User: What chemical problem does this site on a protein tyrosine phosphatase pose for a minibinder?

Expert: It mixes nonpolar side chains with charged ones and exposed loop backbone, so a binder has to cover greasy surface without stranding polar groups. All structures and outcomes here are computed by a predictive model, not measured.

User: The target is: MFERIIVVCLGNICRSPTAKFMLQQALPNKHVDSAGITAMVRDGKAWEMDAKARAIAEANGYSFAEHRAQQLNRELVANHDLILVMDNEQRNYIGQRYPEALAKTMLLGHWLNKKEIPDPFKRSDEVYQHVFELIEKSCNEWKTKL

The starting binder is: QNIELFKEVVREIEKNRGLLTERQRKVLYNAAELRLEDGGDSEKAFEEIKKTIKVIVERNKKKRQ

Here is the predicted structure of the unmutated complex.
């Protein structure tokens, strides 16, 4: 059905890497990647996964490989069968910038009553934990559809 | 309901079959199939799929000149 999935958030350091690793683990026979709309790439250096987001995932039994932020572009959009975004603002951005991809762009939280997933970056531990739980529940639902 | 909207998308894909690649058709069918499982108002989602078909078709026409 869907073979190539890309999860998108703004910076590609908190939400989309978490979802990418969870989905890849749940769907070992598929290709799962992630990218950012304004990815954290500065002076040619791509940022690693946010330390707090990684720590929470590891505390919950996940083992994440190395991650480097990457900028969403037309090649990535064209090479994936499904694009999963965090909120409707990001979906609207995809529809405006990549109108050919709107049909394959859905919320990560679509099956949780289209729940939008807030940005935890630089917020409290409680927000990071809440966002982690939303992402985990969302990925569990997507596993049953993919 | 969603079944009738899905059938509209299928008709649009098939009308434009020669201007859509096999991969483009597969992605469009898969997107429409997911929306059959939607429990709420899916009319906007199916309209977005039909608009996407038009965008793809127009770009593929330009490639053929």
């Amino acid at each position: 059905m869907f073979e190539r999935i890309i999860v998108v958030c703004l910076g590609n350091i908190c939400r989309s890497p978490t979802a990418k690793f969870m989905l890849q683990q749940a769907l070992p026979n598929k290709h799962v990647d992630s990218a950012g709309i304004t990815a954290m790439v500065r002076d040619g250096k791509a940022w690693e996964m946010d330390a707090k987001a990684r720590a929470i995932a590891e505390a919950n039994g996940y083992s994440f490989a190395e991650h480097r932020a990457q900028q969403l572009n037309r090649e990535l959009v064209a090479n994936h069968d499904l694009i999963l975004v965090m909120d409707n603002e990001q979906r609207n951005y995809i529809g405006q910038r990549y109108p050919e991809a709107l049909a394959k762009t859905m919320l990560l939280g679509h099956w949780l009553n289209k729940k939008e997933i807030p940005d935890p970056f630089k917020r409290s531990d409680e927000v990071y934990q809440h966002v982690f739980e939303l992402i985990e529940k969302s990925c569990n639902e997507w596993k049953t559809k993919l | 309901q969603n079944i009738e909207l899905f059938k509209e998308v299928v008709r649009e894909i098939e009308k434009n079959r020669g201007l859509l690649t096999e991969r483009q058709r597969k992605v469009l069918y898969n997107a429409a199939e997911l929306r059959l499982e939607d429990g709420g108002d899916s009319e906007k989602a199916f309209e977005e799929i039909k608009k996407t078909i038009k965008v793809i078709v127009e770009r593929n026409k330009k490639k053929r000149q």

How do they meet?

Expert: Binder helix 2 sets L34 against target F2, M106, W111 and W142, while helix 3 follows the target's P99–A103 stretch. Binder R23, E37, E48 and R59 form salt bridges with target D81, K145, R91 and E100, respectively. The best design so far serves as the parent sequence.

User: If the binder acquires E48W+I49F+T52W+V55N, which way would binding move?

Expert: Probably nowhere, the model suggests, so the parent sequence stays. The pose changes: binder W48 trades the R91 salt bridge for packing on target P99 and E100, W52 reaches F2 and K104, F49 keeps A103, and N55 loses contact. New packing may offset the losses.

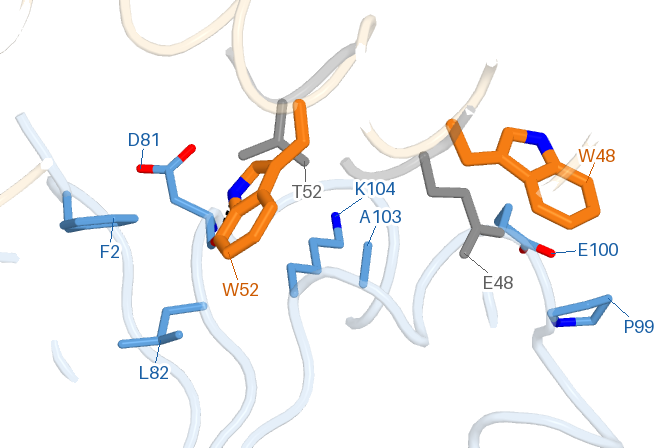
T52W and E48W near target F2, P99, E100 and K104, with the old binder laid onto the new pose (old side chains gray, new orange, target blue). The close-ups each come from a single predicted structure, whose polar contacts are dashed; the discussion ignores those that don't recur across predictions.

User: What happens with L28M+E33F+R35I+D38Y?

Expert: Predicted binding drops sharply, with no reliable pose. In the parent sequence, binder R35 lies against target M106 and D38 hydrogen-bonds to H110, while L28 and E33 hardly engage. Losing those contacts could matter, but no mutation can be singled out.

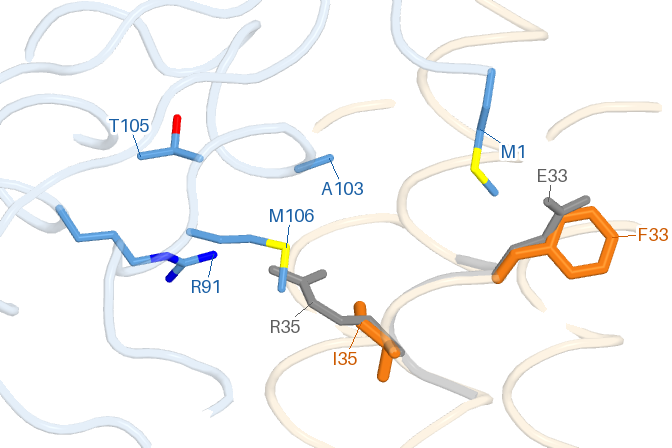
E33F and R35I, laid onto the earlier pose, near target M1, R91 and M106.

User: Gain, loss or no change from V27I+Y29K+N30A+T52Q?

Expert: A predicted gain, making this the parent sequence. On helix 3, T52 hydrogen-bonded to the backbone of target A103; Q52 bonds to that of P99 and L102, plausibly helped by its longer reach. Binder I27 keeps K104, A30 keeps F2 but releases M1, and K29 makes no lasting contact. The credit belongs to the set.

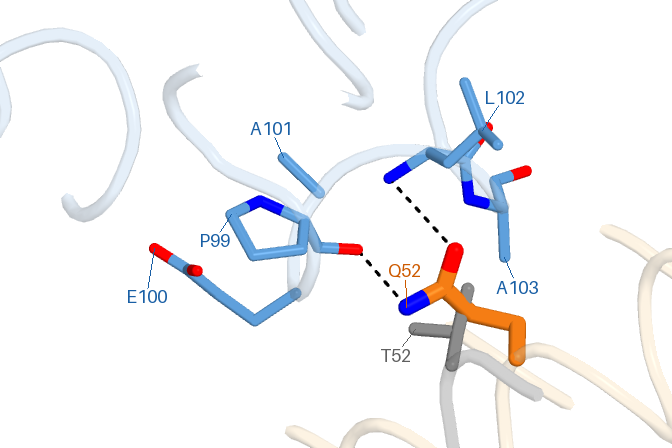
T52Q beside target P99, L102 and A103.

User: Suppose it acquires A31I. Where would binding go?

Expert: Upward, the model expects, and the mutation is carried forward. The helix 2 alanine only grazed target F2 and A103, whereas isoleucine rests on both and on K104. The larger nonpolar side chain probably fills spare room.

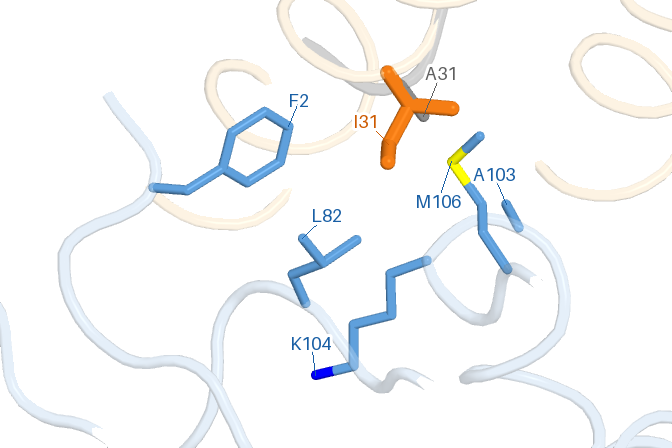
A31I among target F2, A103 and K104.

User: What becomes of binding with L28F+I31V+D41S?

Expert: It is predicted to fall, so the parent sequence stands. Binder F28 gains contact with target A103, but the shorter V31 loses it, and S41 gives up a salt bridge to K114. That fits a preference for isoleucine at 31 without isolating it.

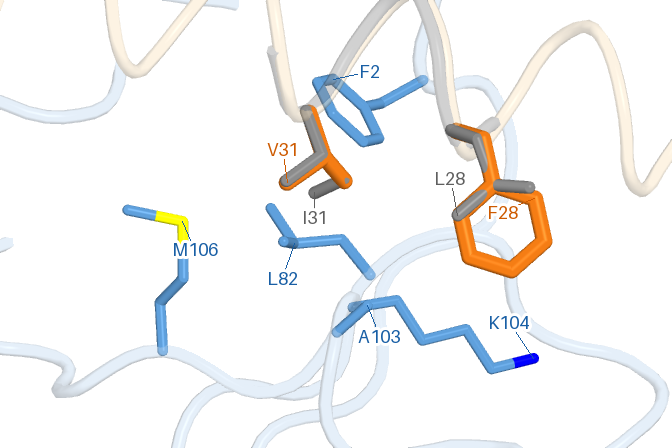
I31V and L28F near target F2, A103 and K104.

User: Gain, loss or neither from I27R+R35F+D38Q+E48W?

Expert: A large predicted loss, without a trustworthy pose. Binder I27 lay against target D81 and K104, where arginine might be repelled by the lysine. The mutations also replace the binder's partners for M106, H110 and R91, so the cause is unresolved.

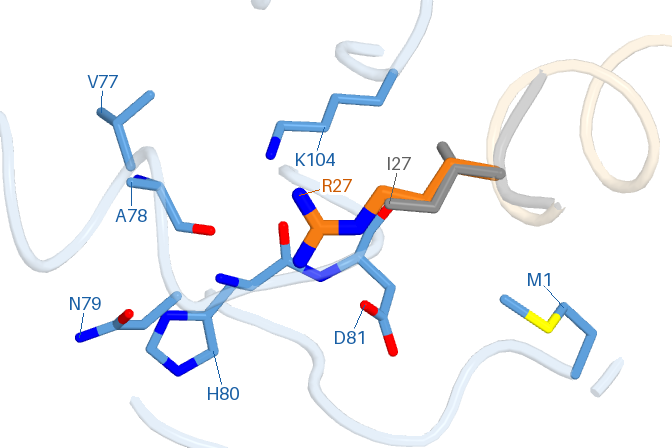
I27R, laid onto the earlier pose, near target D81 and K104.

User: If the parent sequence takes V55A+I56L+R59M, which way does binding move?

Expert: Up, in the prediction, and this becomes the parent sequence. On helix 3, A55 now touches target E100 as well as P99, and L56 stays on E100. M59 keeps the E100 packing, shedding both the salt bridge and arginine's proximity to target R74. Relieved repulsion may contribute, as may a closer fit, since binder E48 now also meets L102 and A103.

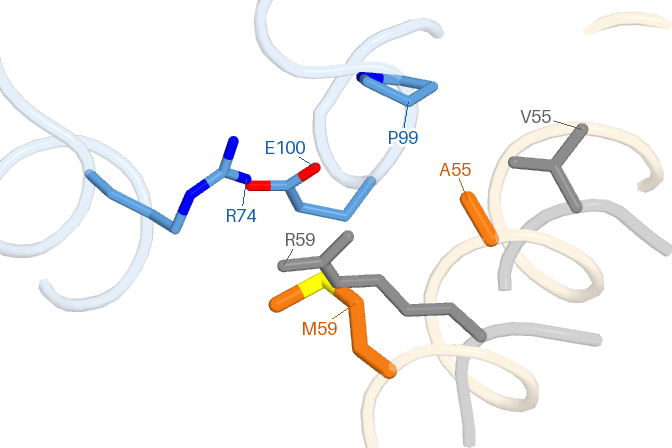
R59M and V55A near target R74, P99 and E100.

User: What happens in the I13V variant?

Expert: Predicted binding stays put, as does the parent sequence. Neither side chain at this helix 1 position engages the target, and the contact shifts elsewhere have no clear net effect.

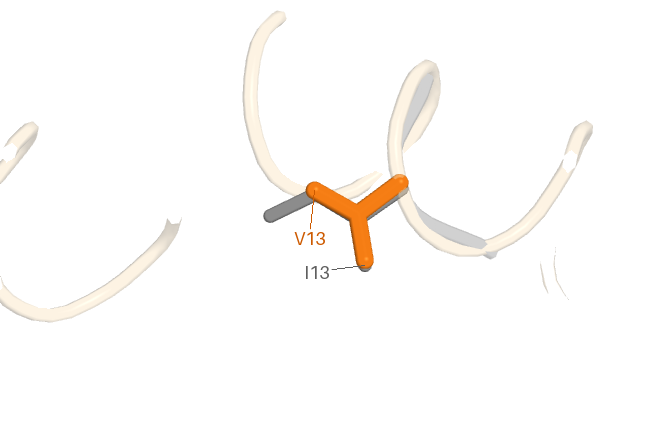
I13V, with no target residue close enough to draw.

User: Gain, loss or no change from Q52R+A55Y+L56K?

Expert: A steep predicted loss. Binder Q52 was hydrogen-bonding to the backbone of target E100, L102, A103 and K104. R52 keeps only the E100 bond and brings positive charge near K104. Binder Y55 loses P99 and K56 leaves E100, so the loop's partners seem less well matched throughout.

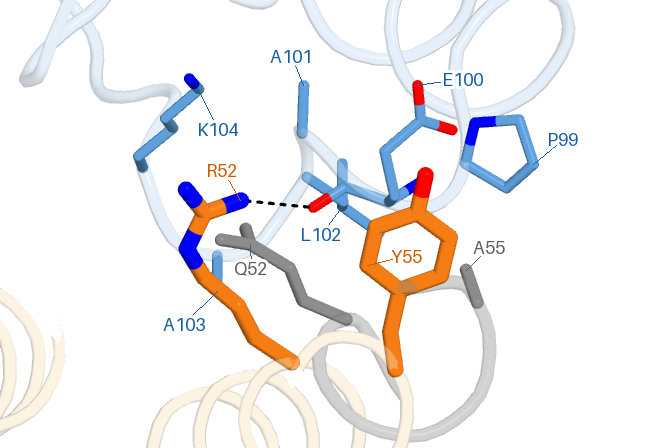
Q52R and A55Y along target P99–K104.

User: Where would R23Y+L34S+Q52N take binding?

Expert: Far downward, by the model, in a different pose. Binder Y23 abandons the D81 salt bridge and lands on target K145. S34 loses leucine's nonpolar cluster, and N52 merely brushes A103. Serine is probably too small and polar, and asparagine too short, though their effects are entangled.

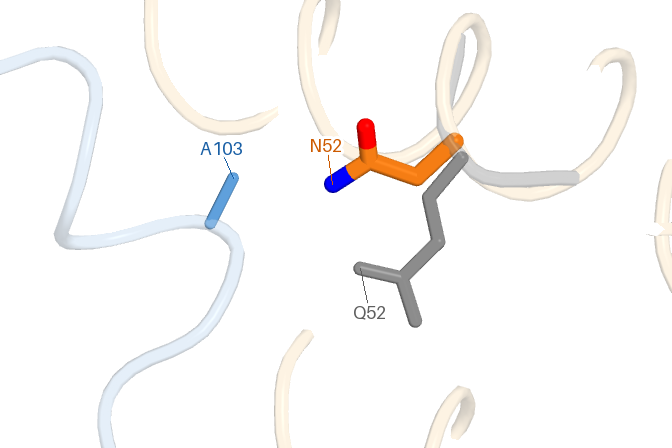
Q52N near target A103, with the old binder laid onto the new pose.

User: What does K44Q do?

Expert: Predicted binding holds level, so it is not adopted. This helix 3 position has no persistent target contact with or without its charge.

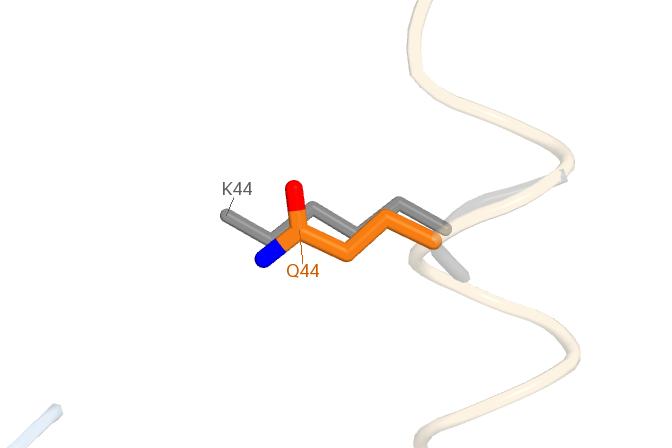
K44Q, with no target residue within drawing range.

User: Gain, loss or neither from R64Q?

Expert: Neither, in the prediction, and the parent sequence remains. At the far end of helix 3, arginine and glutamine both stay clear of the target.

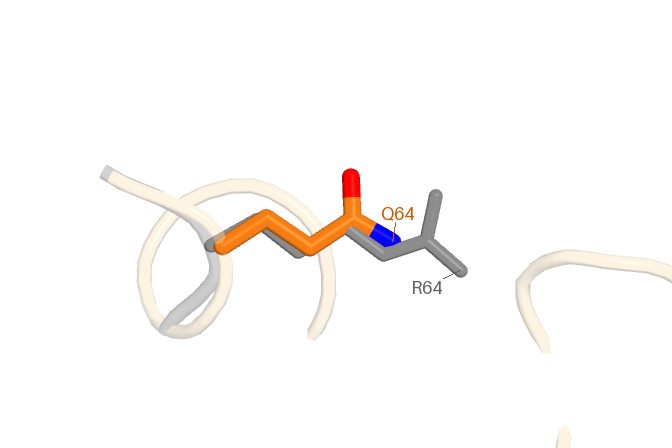
R64Q, with no target residue near enough to show.

User: Were the binder to acquire I27Y+A30M+A55Y, how would binding move?

Expert: Sharply downward, the model expects. Each larger residue keeps its target partners: Y27 on D81 (adding K104), M30 on M1 and F2, Y55 on P99 and E100. Yet binder I31 and E48 both lose A103, and E48 loses L102. The extra bulk may prop the surfaces apart.

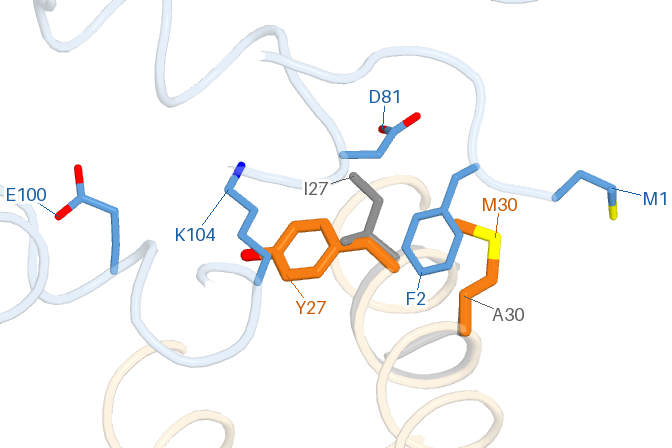
I27Y and A30M near target M1, F2, D81 and K104.

User: What happens with K26H+D38G+D41E+E48A?

Expert: Predicted binding plunges, and no pose is dependable. Binder K26 lay on target M1, D38 bonded to H110, and D41 and E48 paired with K114 and R91. Glycine and alanine cannot replace those carboxylates, and glycine may loosen helix 2, but the causes cannot be separated.

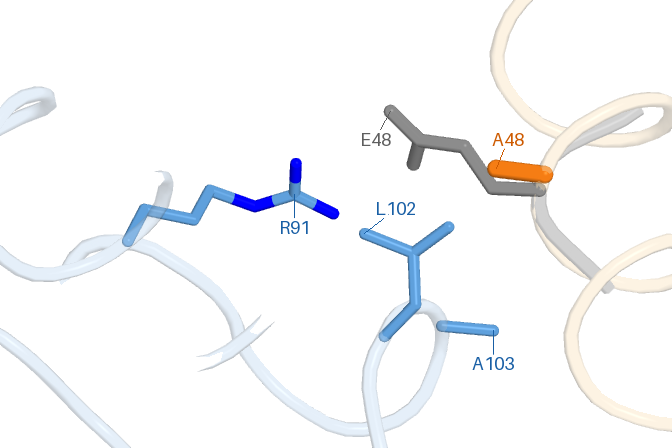
E48A, laid onto the earlier pose, near target R91, L102 and A103.

User: Gain, loss or no change from L34M+R35E+E37I?

Expert: A heavy predicted loss, with no convincing pose. The mutations alter binder L34 in its nonpolar cluster, reverse the charge beside target M106, and remove the acid paired with K145. Glutamate at 35 might seem suited to nearby target R91, but no benefit shows in this combination.

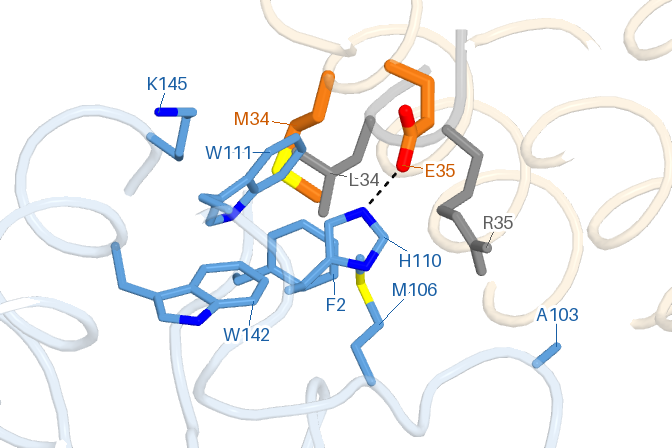
L34M and R35E near target F2, M106, W111 and W142.

User: Which way would E48V+I49M+A55S move binding?

Expert: A long way down, in the prediction. All these helix 3 positions disengage: V48 from target R91, L102 and A103, M49 from A103, and S55 from P99 and E100. Helix 2 also loses contacts, suggesting the whole binder sits less snugly.

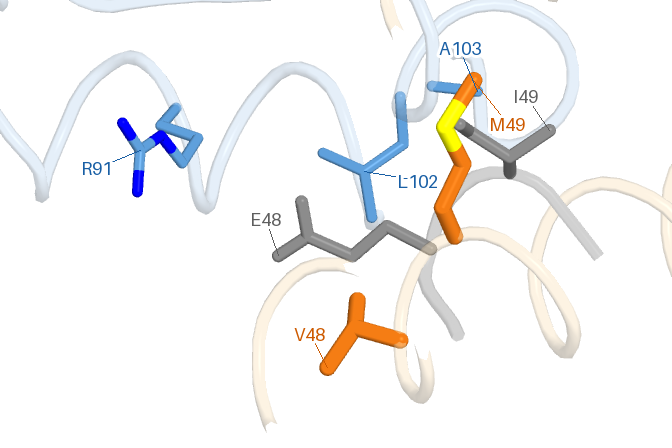
E48V and I49M near target R91, L102 and A103.

User: Which design is best overall?

Expert: The one combining V27I+Y29K+N30A+A31I+T52Q+V55A+I56L+R59M, predicted to bind far better than the start, with a confidently modelled interface: QNIELFKEVVREIEKNRGLLTERQRKILKAIAELRLEDGGDSEKAFEEIKKQIKALVEMNKKKRQ

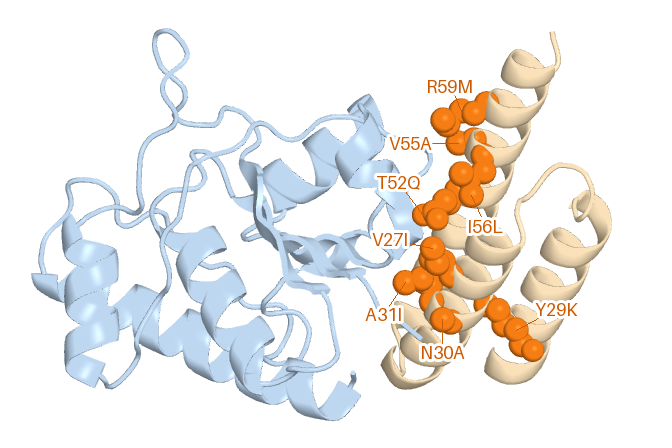
The final complex, with the target pale blue, the binder pale orange and side chains changed from the start as orange spheres.

User: What does this target want from a binder?

Expert: The predictions favor a fitted nonpolar center on helix 2: isoleucine at 31 against target F2, A103 and K104, the only gain traced to a single mutation, and leucine at 34 against F2, M106, W111 and W142. On helix 3 they favor glutamine at 52 for the loop backbone, isoleucine at 49 on A103, alanine at 55, and leucine and methionine at 56 and 59 over E100.

Around that center, the best design pairs binder R23, E37, D38, D41 and E48 with target D81, K145, H110, K114 and R91, though none is tested alone. The predictions discourage combinations that strip these partners, add bulk at 27, 30 and 55 together, or put arginine or asparagine at 52. The changes tried away from the interface, at 13, 44 and 64, offer little.